# Side-chain swaps in a nanobody against an anti-sigma-factor antagonist

The target was an anti-sigma-factor antagonist from Intrasporangium. Its binding site combined one face of a helix, a neighboring strand and the N-terminal loop.

Target sequence: MEDVNESGLVHVTLDERSLPHDLLLLRASTAECLTRGRGSVVVDISSLRRLSSETIAALLWTRRKCSGLGIGFTIVGARAAAAQSLSRCGMAEQLTVGGG

Starting nanobody sequence: QVQLQESGGGLVQPGGSLRLSCAASGRTISGYAMSWFRQAPGKEREFVAVAMPRSGDTFYADSVQGRFTVSRDDAKNTVYLQMNSLKPEDTAVYYCAIKRVFSSTPSPYYWGQGTQVTVSS

A model of the two together, with the target as the first chain:
């Protein structure tokens, strides 16, 4: 039997040790949602002590693309410094206490 | 349990070409991102290319852009990496790796055993 995606949820974890690849996977996986035309994207940043400019840019891009098609976008696991950075760049609305 | 078996590695001269294959068994690849990574002696494993399952999109590391092409054949449960214009710095063990794209929880990578590519005159 073929794998069946029952949730429509893309879940991407960003890890400091693999960040360039994780950001590419975030972009690629978000594009899968955009192609589908519905769904949601959850990004887990719990492993990141703070956010690089590349990471912030990737998250802003994701918000822009998801917003344009009514696709959900949630950031989970933000530590204090990361949450502050996201609030300062206008992404406080995407933060949540673990999704659900 | 998914199992991945790479093949097609070998010794090739600079400027030459190789085509790697990765056959998956135990699961269909239709919901999975199919990636290639490589690891040169003494270096960290690095991303090379990925073929996405639904969109058909492909993405490449800067170092291989324009020279390598990833493709997938979901009917054969196989992903390929066509490597052209090979350089000595492409010498590495190449790993196939797959990851489920749509999932309610974080999905792990499943890794193959690797195939050696050596570019040398």
């Amino acid at each position: 039997m073929e794998d069946v995606n029952e949730s429509g949820l893309v879940h991407v974890t960003l890890d400091e040790r693999s960040l360039p690849h994780d950001l590419l996977l975030l972009r690629a996986s978000t594009a899968e949602c955009l192609t589908r035309g519905r769904g949601s994207v959850v990004v887990d940043i719990s492993s990141l002590r703070r956010l690089s400019s590349e990471t912030i840019a990737a998250l802003l891009w994701t918000r822009r693309k998801c917003s344009g098609l009514g696709i959900g976008f949630t950031i989970v696991g933000a530590r204090a410094a990361a949450a502050q950075s996201l609030s300062r760049c206008g992404m406080a609305e995407q933060l949540t206490v673990g999704g659900g | 349990q998914v199992q991945l078996q790479e093949s097609g590695g070998g010794l090739v001269q600079p400027g030459g070409s190789l085509r790697l294959s990765c056959a998956a068994s135990g699961r269909t690849i239709s919901g999975y991102a199919m990636s290639w990574f490589r690891q040169a002696p003494g270096k960290e494993r690095e991303f090379v290319a990925v073929a996405m399952p639904r969109s058909g999109d492909t993405f490449y590391a800067d170092s291989v852009q324009g020279r390598f092409t990833v493709s997938r054949d979901d009917a054969k449960n196989t992903v390929y990496l066509q490597m052209n214009s090979l350089k000595p710095e492409d010498t590495a063990v190449y790993y196939c790796a797959i990851k489920r794209v749509f999932s309610s929880t974080p999905s792990p990578y499943y890794w193959g055993q690797g195939t050696q590519v050596t570019v040398s005159s």

Residues were numbered sequentially along each chain, not by an antibody scheme. Nothing was measured experimentally: all structures and effects on binding were computed predictions.

In the starting model, the nanobody's CDR2 lay along the target helix from L24 to T35, while its framework residues F37 and F47 met target H21. CDR3 touched the helix, strand and loop. Each variant was made from, and compared with, the best design up to that point, called the reference.

## S30T and F102W

Swapping S30T in CDR1 and F102W in CDR3 was predicted to weaken binding greatly. Binder S30 had no lasting contact, whereas F102 sat among target G8, V10, E32, C33 and R36. The variant could not be placed reliably. The larger indole may have overfilled the space between strand and helix, although neither swap was tested alone.

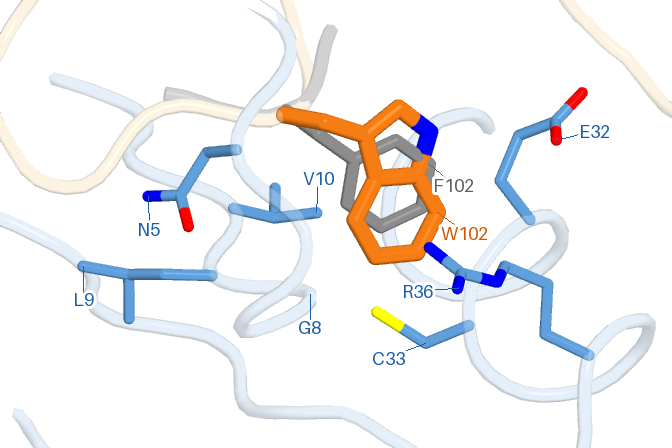
F102W near target G8, V10, E32, C33 and R36, with the old side chain gray, the new one orange and target residues blue. These views use one predicted model apiece and draw its polar contacts as dashes; the description keeps to bonds found in a majority of the models.

## T28Y and G56S

The variant carrying T28Y in CDR1 and G56S in CDR2 came out far behind in the prediction. Binder T28 had made no consistent contact, and G56 only grazed target E32, so the contacts did not explain why no dependable complex emerged. One possibility was that CDR2 needed a backbone shape more accessible to glycine.

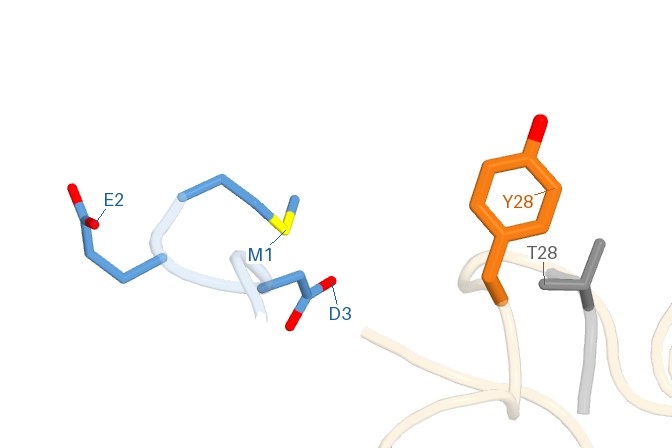
T28Y with target M1, E2 and D3.

## S55R

On its own, S55R in CDR2 was computed to be highly unfavorable. The serine had hydrogen-bonded to target E32 through both backbone and side chain, and rested against target T35. With arginine, the binding geometry became uncertain. Despite the opposite charges of arginine and glutamate, a short hydroxyl apparently suited this spot better.

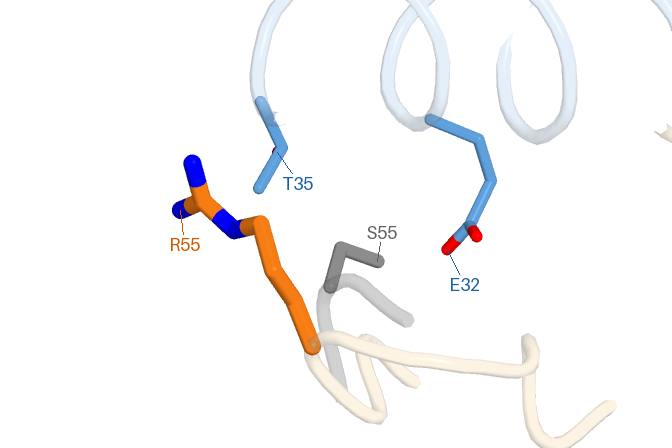
S55R, laid onto the earlier design's pose, with target E32 and T35.

## T28K and S103W

Together, T28K in CDR1 and S103W in CDR3 were predicted to be very harmful. Binder T28 had no regular partner, but S103 formed a main-chain hydrogen bond with the backbone of target L9. No clear binding mode remained. Bulky tryptophan may have obstructed the approach to the strand, though the lysine could also have contributed.

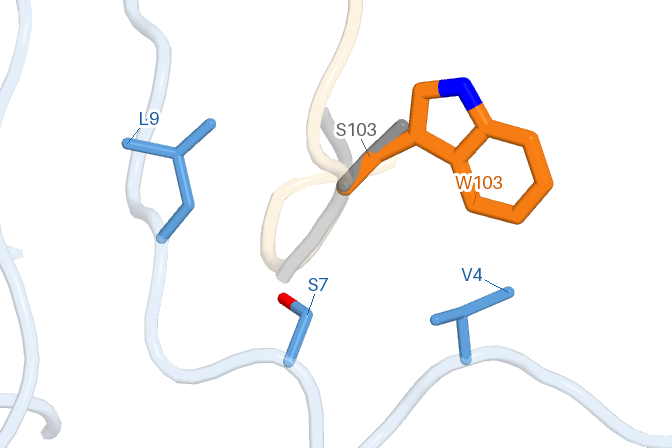
S103W with target V4, S7 and L9.

## Y32N and M52K

With Y32N in CDR1 and M52K in CDR2, the nanobody was predicted to bind far more weakly. Binder M52 had covered target A28 and E32, while Y32 lacked a stable contact. The variant's position was unresolved. Burying a charge against alanine could have been costly, as could losing an aromatic ring that supported the binder's loops.

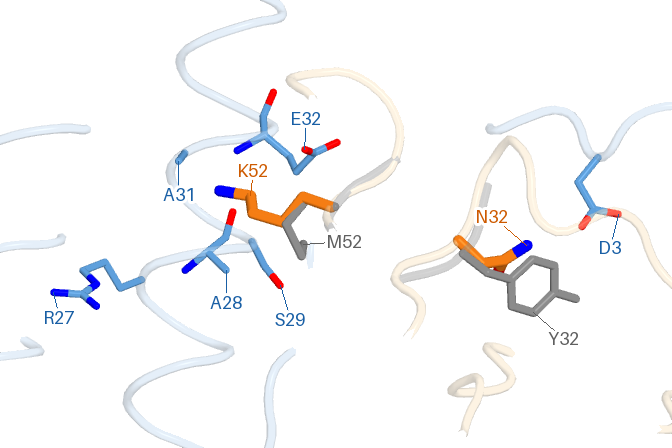
M52K and Y32N, laid onto the earlier design's pose, with target residues including D3, A28 and E32.

## G56A and F59V

The CDR2 pair G56A and F59V was computed to be strongly unfavorable. Binder F59 had spread across target L24, R27 and A28, and G56 lay at the fringe of target E32. No trustworthy arrangement was found. Valine was perhaps too short to cover the helix, but its effect could not be separated from the loss of glycine.

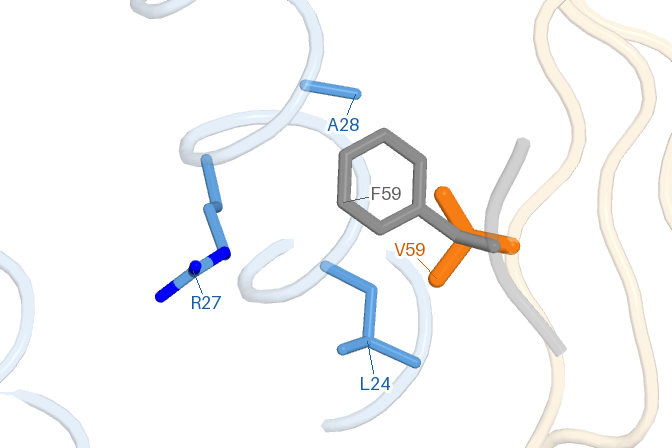
F59V with target L24, R27 and A28.

## F59I and Y109K

Combining F59I in CDR2 with Y109K in CDR3 was predicted to weaken binding sharply. The swaps removed the ring over target L24, R27 and A28, along with a tyrosine that touched and hydrogen-bonded to target H21. Either loss might have accounted for the result, since the new contacts could not be modelled with confidence.

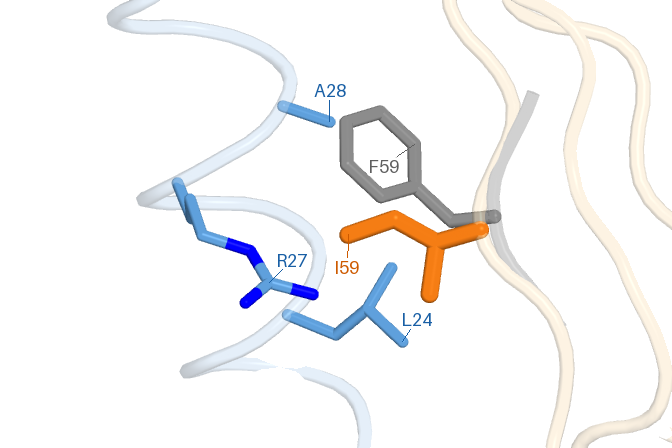
F59I, laid onto the earlier design's pose, with target L24, R27 and A28.

## R54L and D57R

R54L and D57R, both in CDR2, were predicted to strengthen binding greatly, and this variant became the reference. Binder L54 retained the backbone hydrogen bond to target E32 and added contacts with target T35 and R36. Binder R57 settled against target A31, which aspartate had only brushed. Both swaps plausibly improved packing and eased repulsion, removing a positive charge near target R36 and a negative one near E32. Their separate shares were unknown.

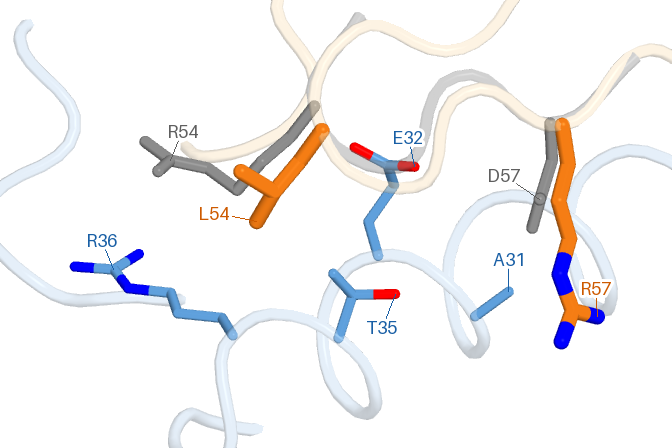
R54L and D57R with target A31, E32, T35 and R36.

## F102T and P106S

The CDR3 swaps F102T and P106S came out far behind the new reference in the prediction. Binder F102 had contacted target N5, G8, V10, E32, C33 and R36, and P106 had leaned on target H11. The variant had no well-defined placement. Small polar side chains probably could not replace the nonpolar surface lost at one or both positions.

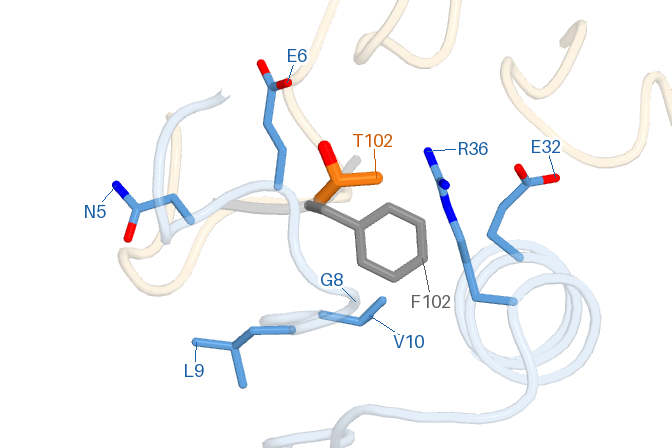
F102T with target residues including N5, G8, V10, E32 and R36.

## S55H and Y109D

Much weaker binding was predicted for S55H in CDR2 combined with Y109D in CDR3. The original side chains had hydrogen-bonded to target E32 and H21, respectively, near opposite ends of the helical site. The complex was too uncertain to inspect, but disturbing either anchor could have been responsible.

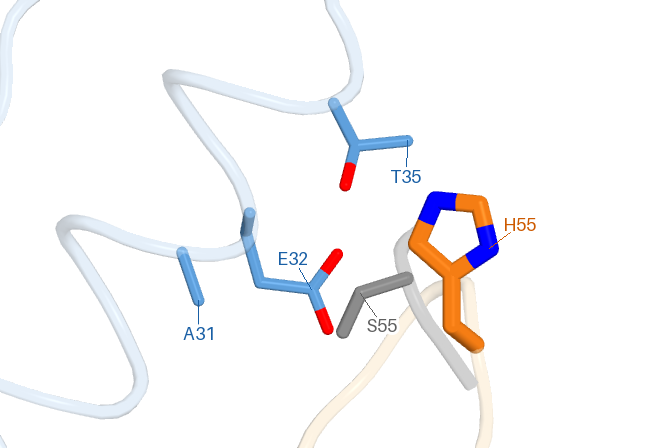
S55H with target A31, E32 and T35.

## F59W and Y110V

F59W in CDR2 and Y110V in CDR3 were predicted to be harmless but brought no clear gain, and were not carried forward. Tryptophan covered target L24, R27 and A28 as phenylalanine had, and binder position 110 had no persistent contact in either form. Position 59 thus seemed to accommodate a larger aromatic ring.

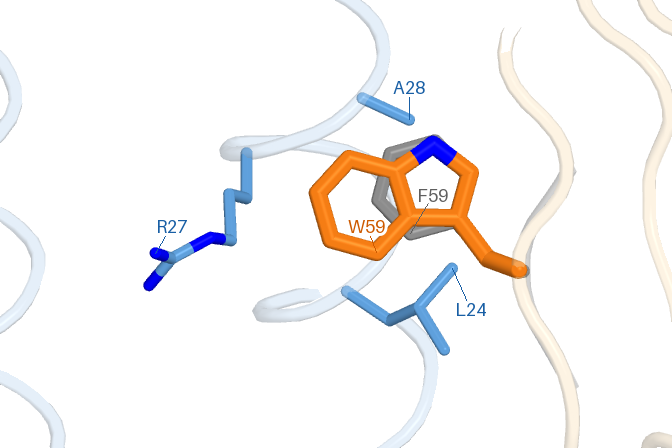
F59W with target L24, R27 and A28.

## F102L

The single CDR3 swap F102L was computed to be very unfavorable. Leucine still reached target G8 and R36 but lost N5, V10, E32 and C33. Elsewhere, binder R100 no longer rested on target D3, while binder L54 gained contact with target E32. Hydrophobicity alone appeared insufficient here, and the size and flatness of the phenyl ring probably mattered.

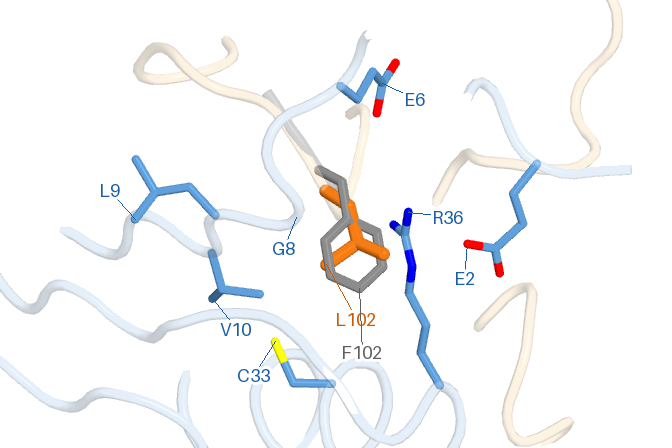
F102L with target residues including G8, V10, C33 and R36.

## R27M and P53A

The nanobody with R27M in CDR1 and P53A in CDR2 was predicted to bind much more weakly. Binder R27's marginal contact with target E2 disappeared, as did the packing of binder R100 against target D3. Alanine replaced proline's contact with target E32 by a backbone hydrogen bond. Lost loop rigidity, or less positive charge near the target's acidic N-terminus, may have outweighed that bond.

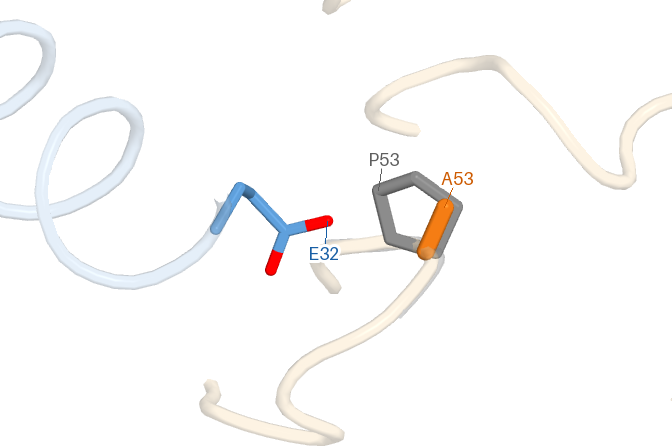
P53A with target E32.

## S103Y

S103Y alone, in CDR3, was predicted to be highly harmful. In the reference, the serine's backbone hydrogen-bonded to both target L9 and H11, whereas tyrosine kept only the bond to L9. This suggested that a large ring prevented the loop from lying fully along the strand, consistent with the earlier variant containing S103W.

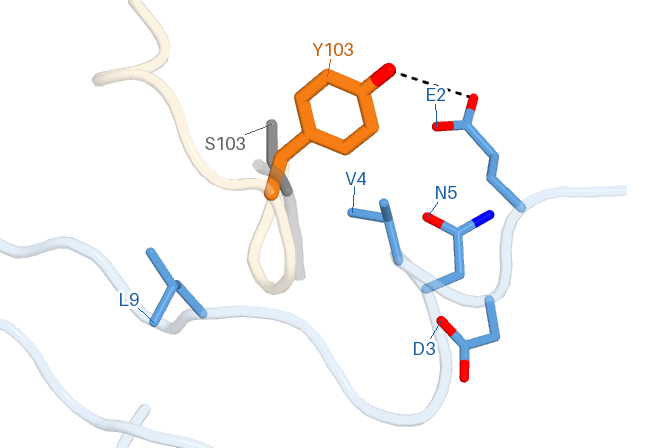
S103Y with target E2, D3, V4, N5 and L9.

## V50I

V50I in CDR2 came out ahead in the prediction and entered the reference. Valine had lightly touched target L24, and isoleucine made glancing contact with both L24 and L25. Binder Y109 also regained close packing with target H21. The extra carbon may have improved the fit over this hydrophobic patch, although the direct contacts remained sparse.

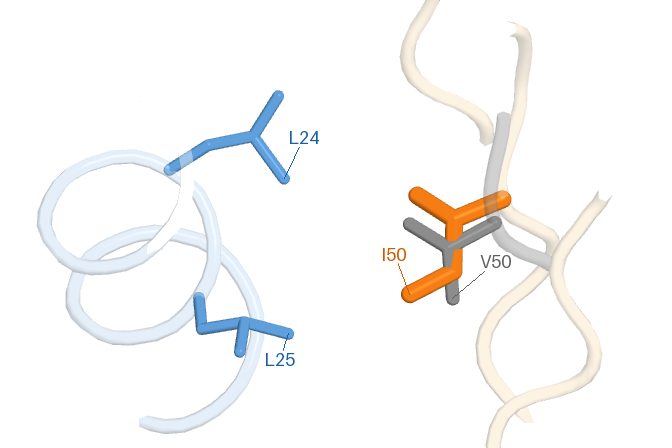
V50I with target L24 and L25.

## F59Y and P106H

With F59Y in CDR2 and P106H in CDR3, the variant was predicted to bind more tightly, and both swaps were kept. Tyrosine preserved the contacts with target L24, R27 and A28. Where proline had simply rested on target H11, histidine made a backbone hydrogen bond to it and a side-chain bond to target T13.

Binder S103 now paired with the backbone of target H11, and binder S55 and V101 gained contacts with target T35 and S29, respectively, while binder P53 eased away from target E32. Better hydrogen bonding along the strand was a plausible explanation, but neither swap was isolated.

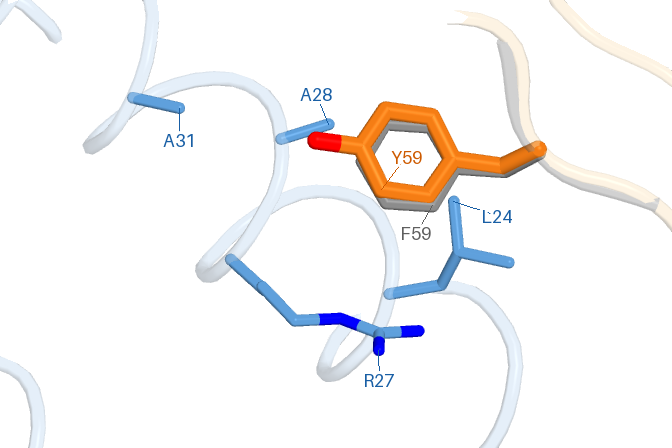
F59Y with target L24, R27, A28 and A31.

## S30R

S30R in CDR1 was computed to be roughly neutral, leaving the reference unchanged. Neither serine nor arginine engaged the target consistently, which probably explained the tolerance. Binder P53 recovered its contact with target E32 without evident benefit.

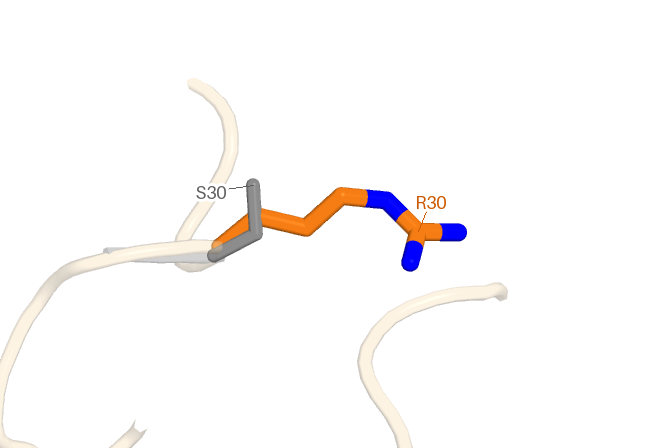
S30R, with no target residue close enough to be drawn.

## P53K and S55R

The CDR2 swaps P53K and S55R were predicted to weaken binding and were not kept. Binder R55 still touched target T35 but lost both of serine's hydrogen bonds to target E32. That glutamate instead gained a backbone hydrogen bond from binder K53, a contact with L54 and a salt bridge with R57, which also bonded to target T35. The rearranged network apparently did not make up for losing the serine, the proline or both.

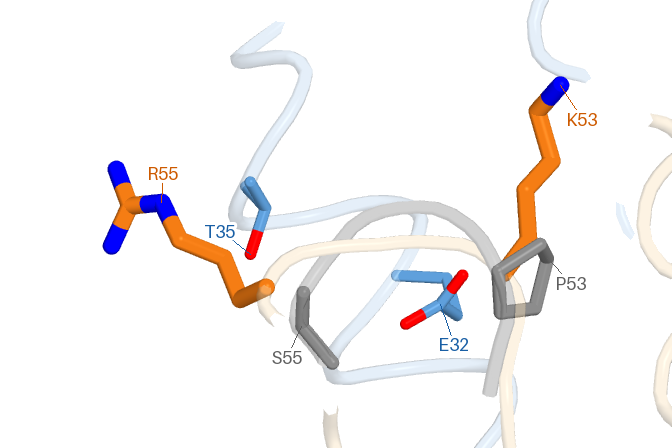
S55R and P53K with target E32 and T35.

## The design with V50I, R54L, D57R, F59Y and P106H

The best design overall carried these five swaps. Its interface was modelled with confidence, and it was predicted to bind far more tightly than the starting nanobody.

Final sequence: QVQLQESGGGLVQPGGSLRLSCAASGRTISGYAMSWFRQAPGKEREFVAIAMPLSGRTYYADSVQGRFTVSRDDAKNTVYLQMNSLKPEDTAVYYCAIKRVFSSTHSPYYWGQGTQVTVSS

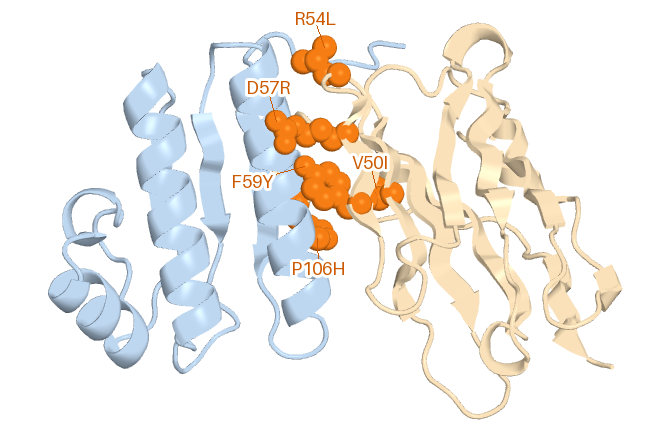
The whole final complex, with the target pale blue, the binder pale orange and side chains that differ from the start as orange spheres.

Along the target helix, the predictions favored nonpolar cover around a few polar anchors. Target E32 was best served by a small hydroxyl at binder position 55, in a loop that retained M52, P53 and G56 and paired leucine at 54 with arginine at 57. The patch around target L24 suited isoleucine at binder position 50 and appeared to prefer an aromatic ring at 59. Binder F37, F47 and Y109 surrounded target H21.

Toward the strand, the predictions favored phenylalanine at binder position 102, a small serine at 103 that permitted backbone pairing, and a hydrogen-bonding histidine at 106, tested only alongside Y59. The clearest swaps to avoid were S55R, F102L and S103Y, each predicted to be very harmful alone. Paired swaps argued more tentatively against branched aliphatic residues at binder position 59, charges at 52 or 109, and replacing P53 or G56.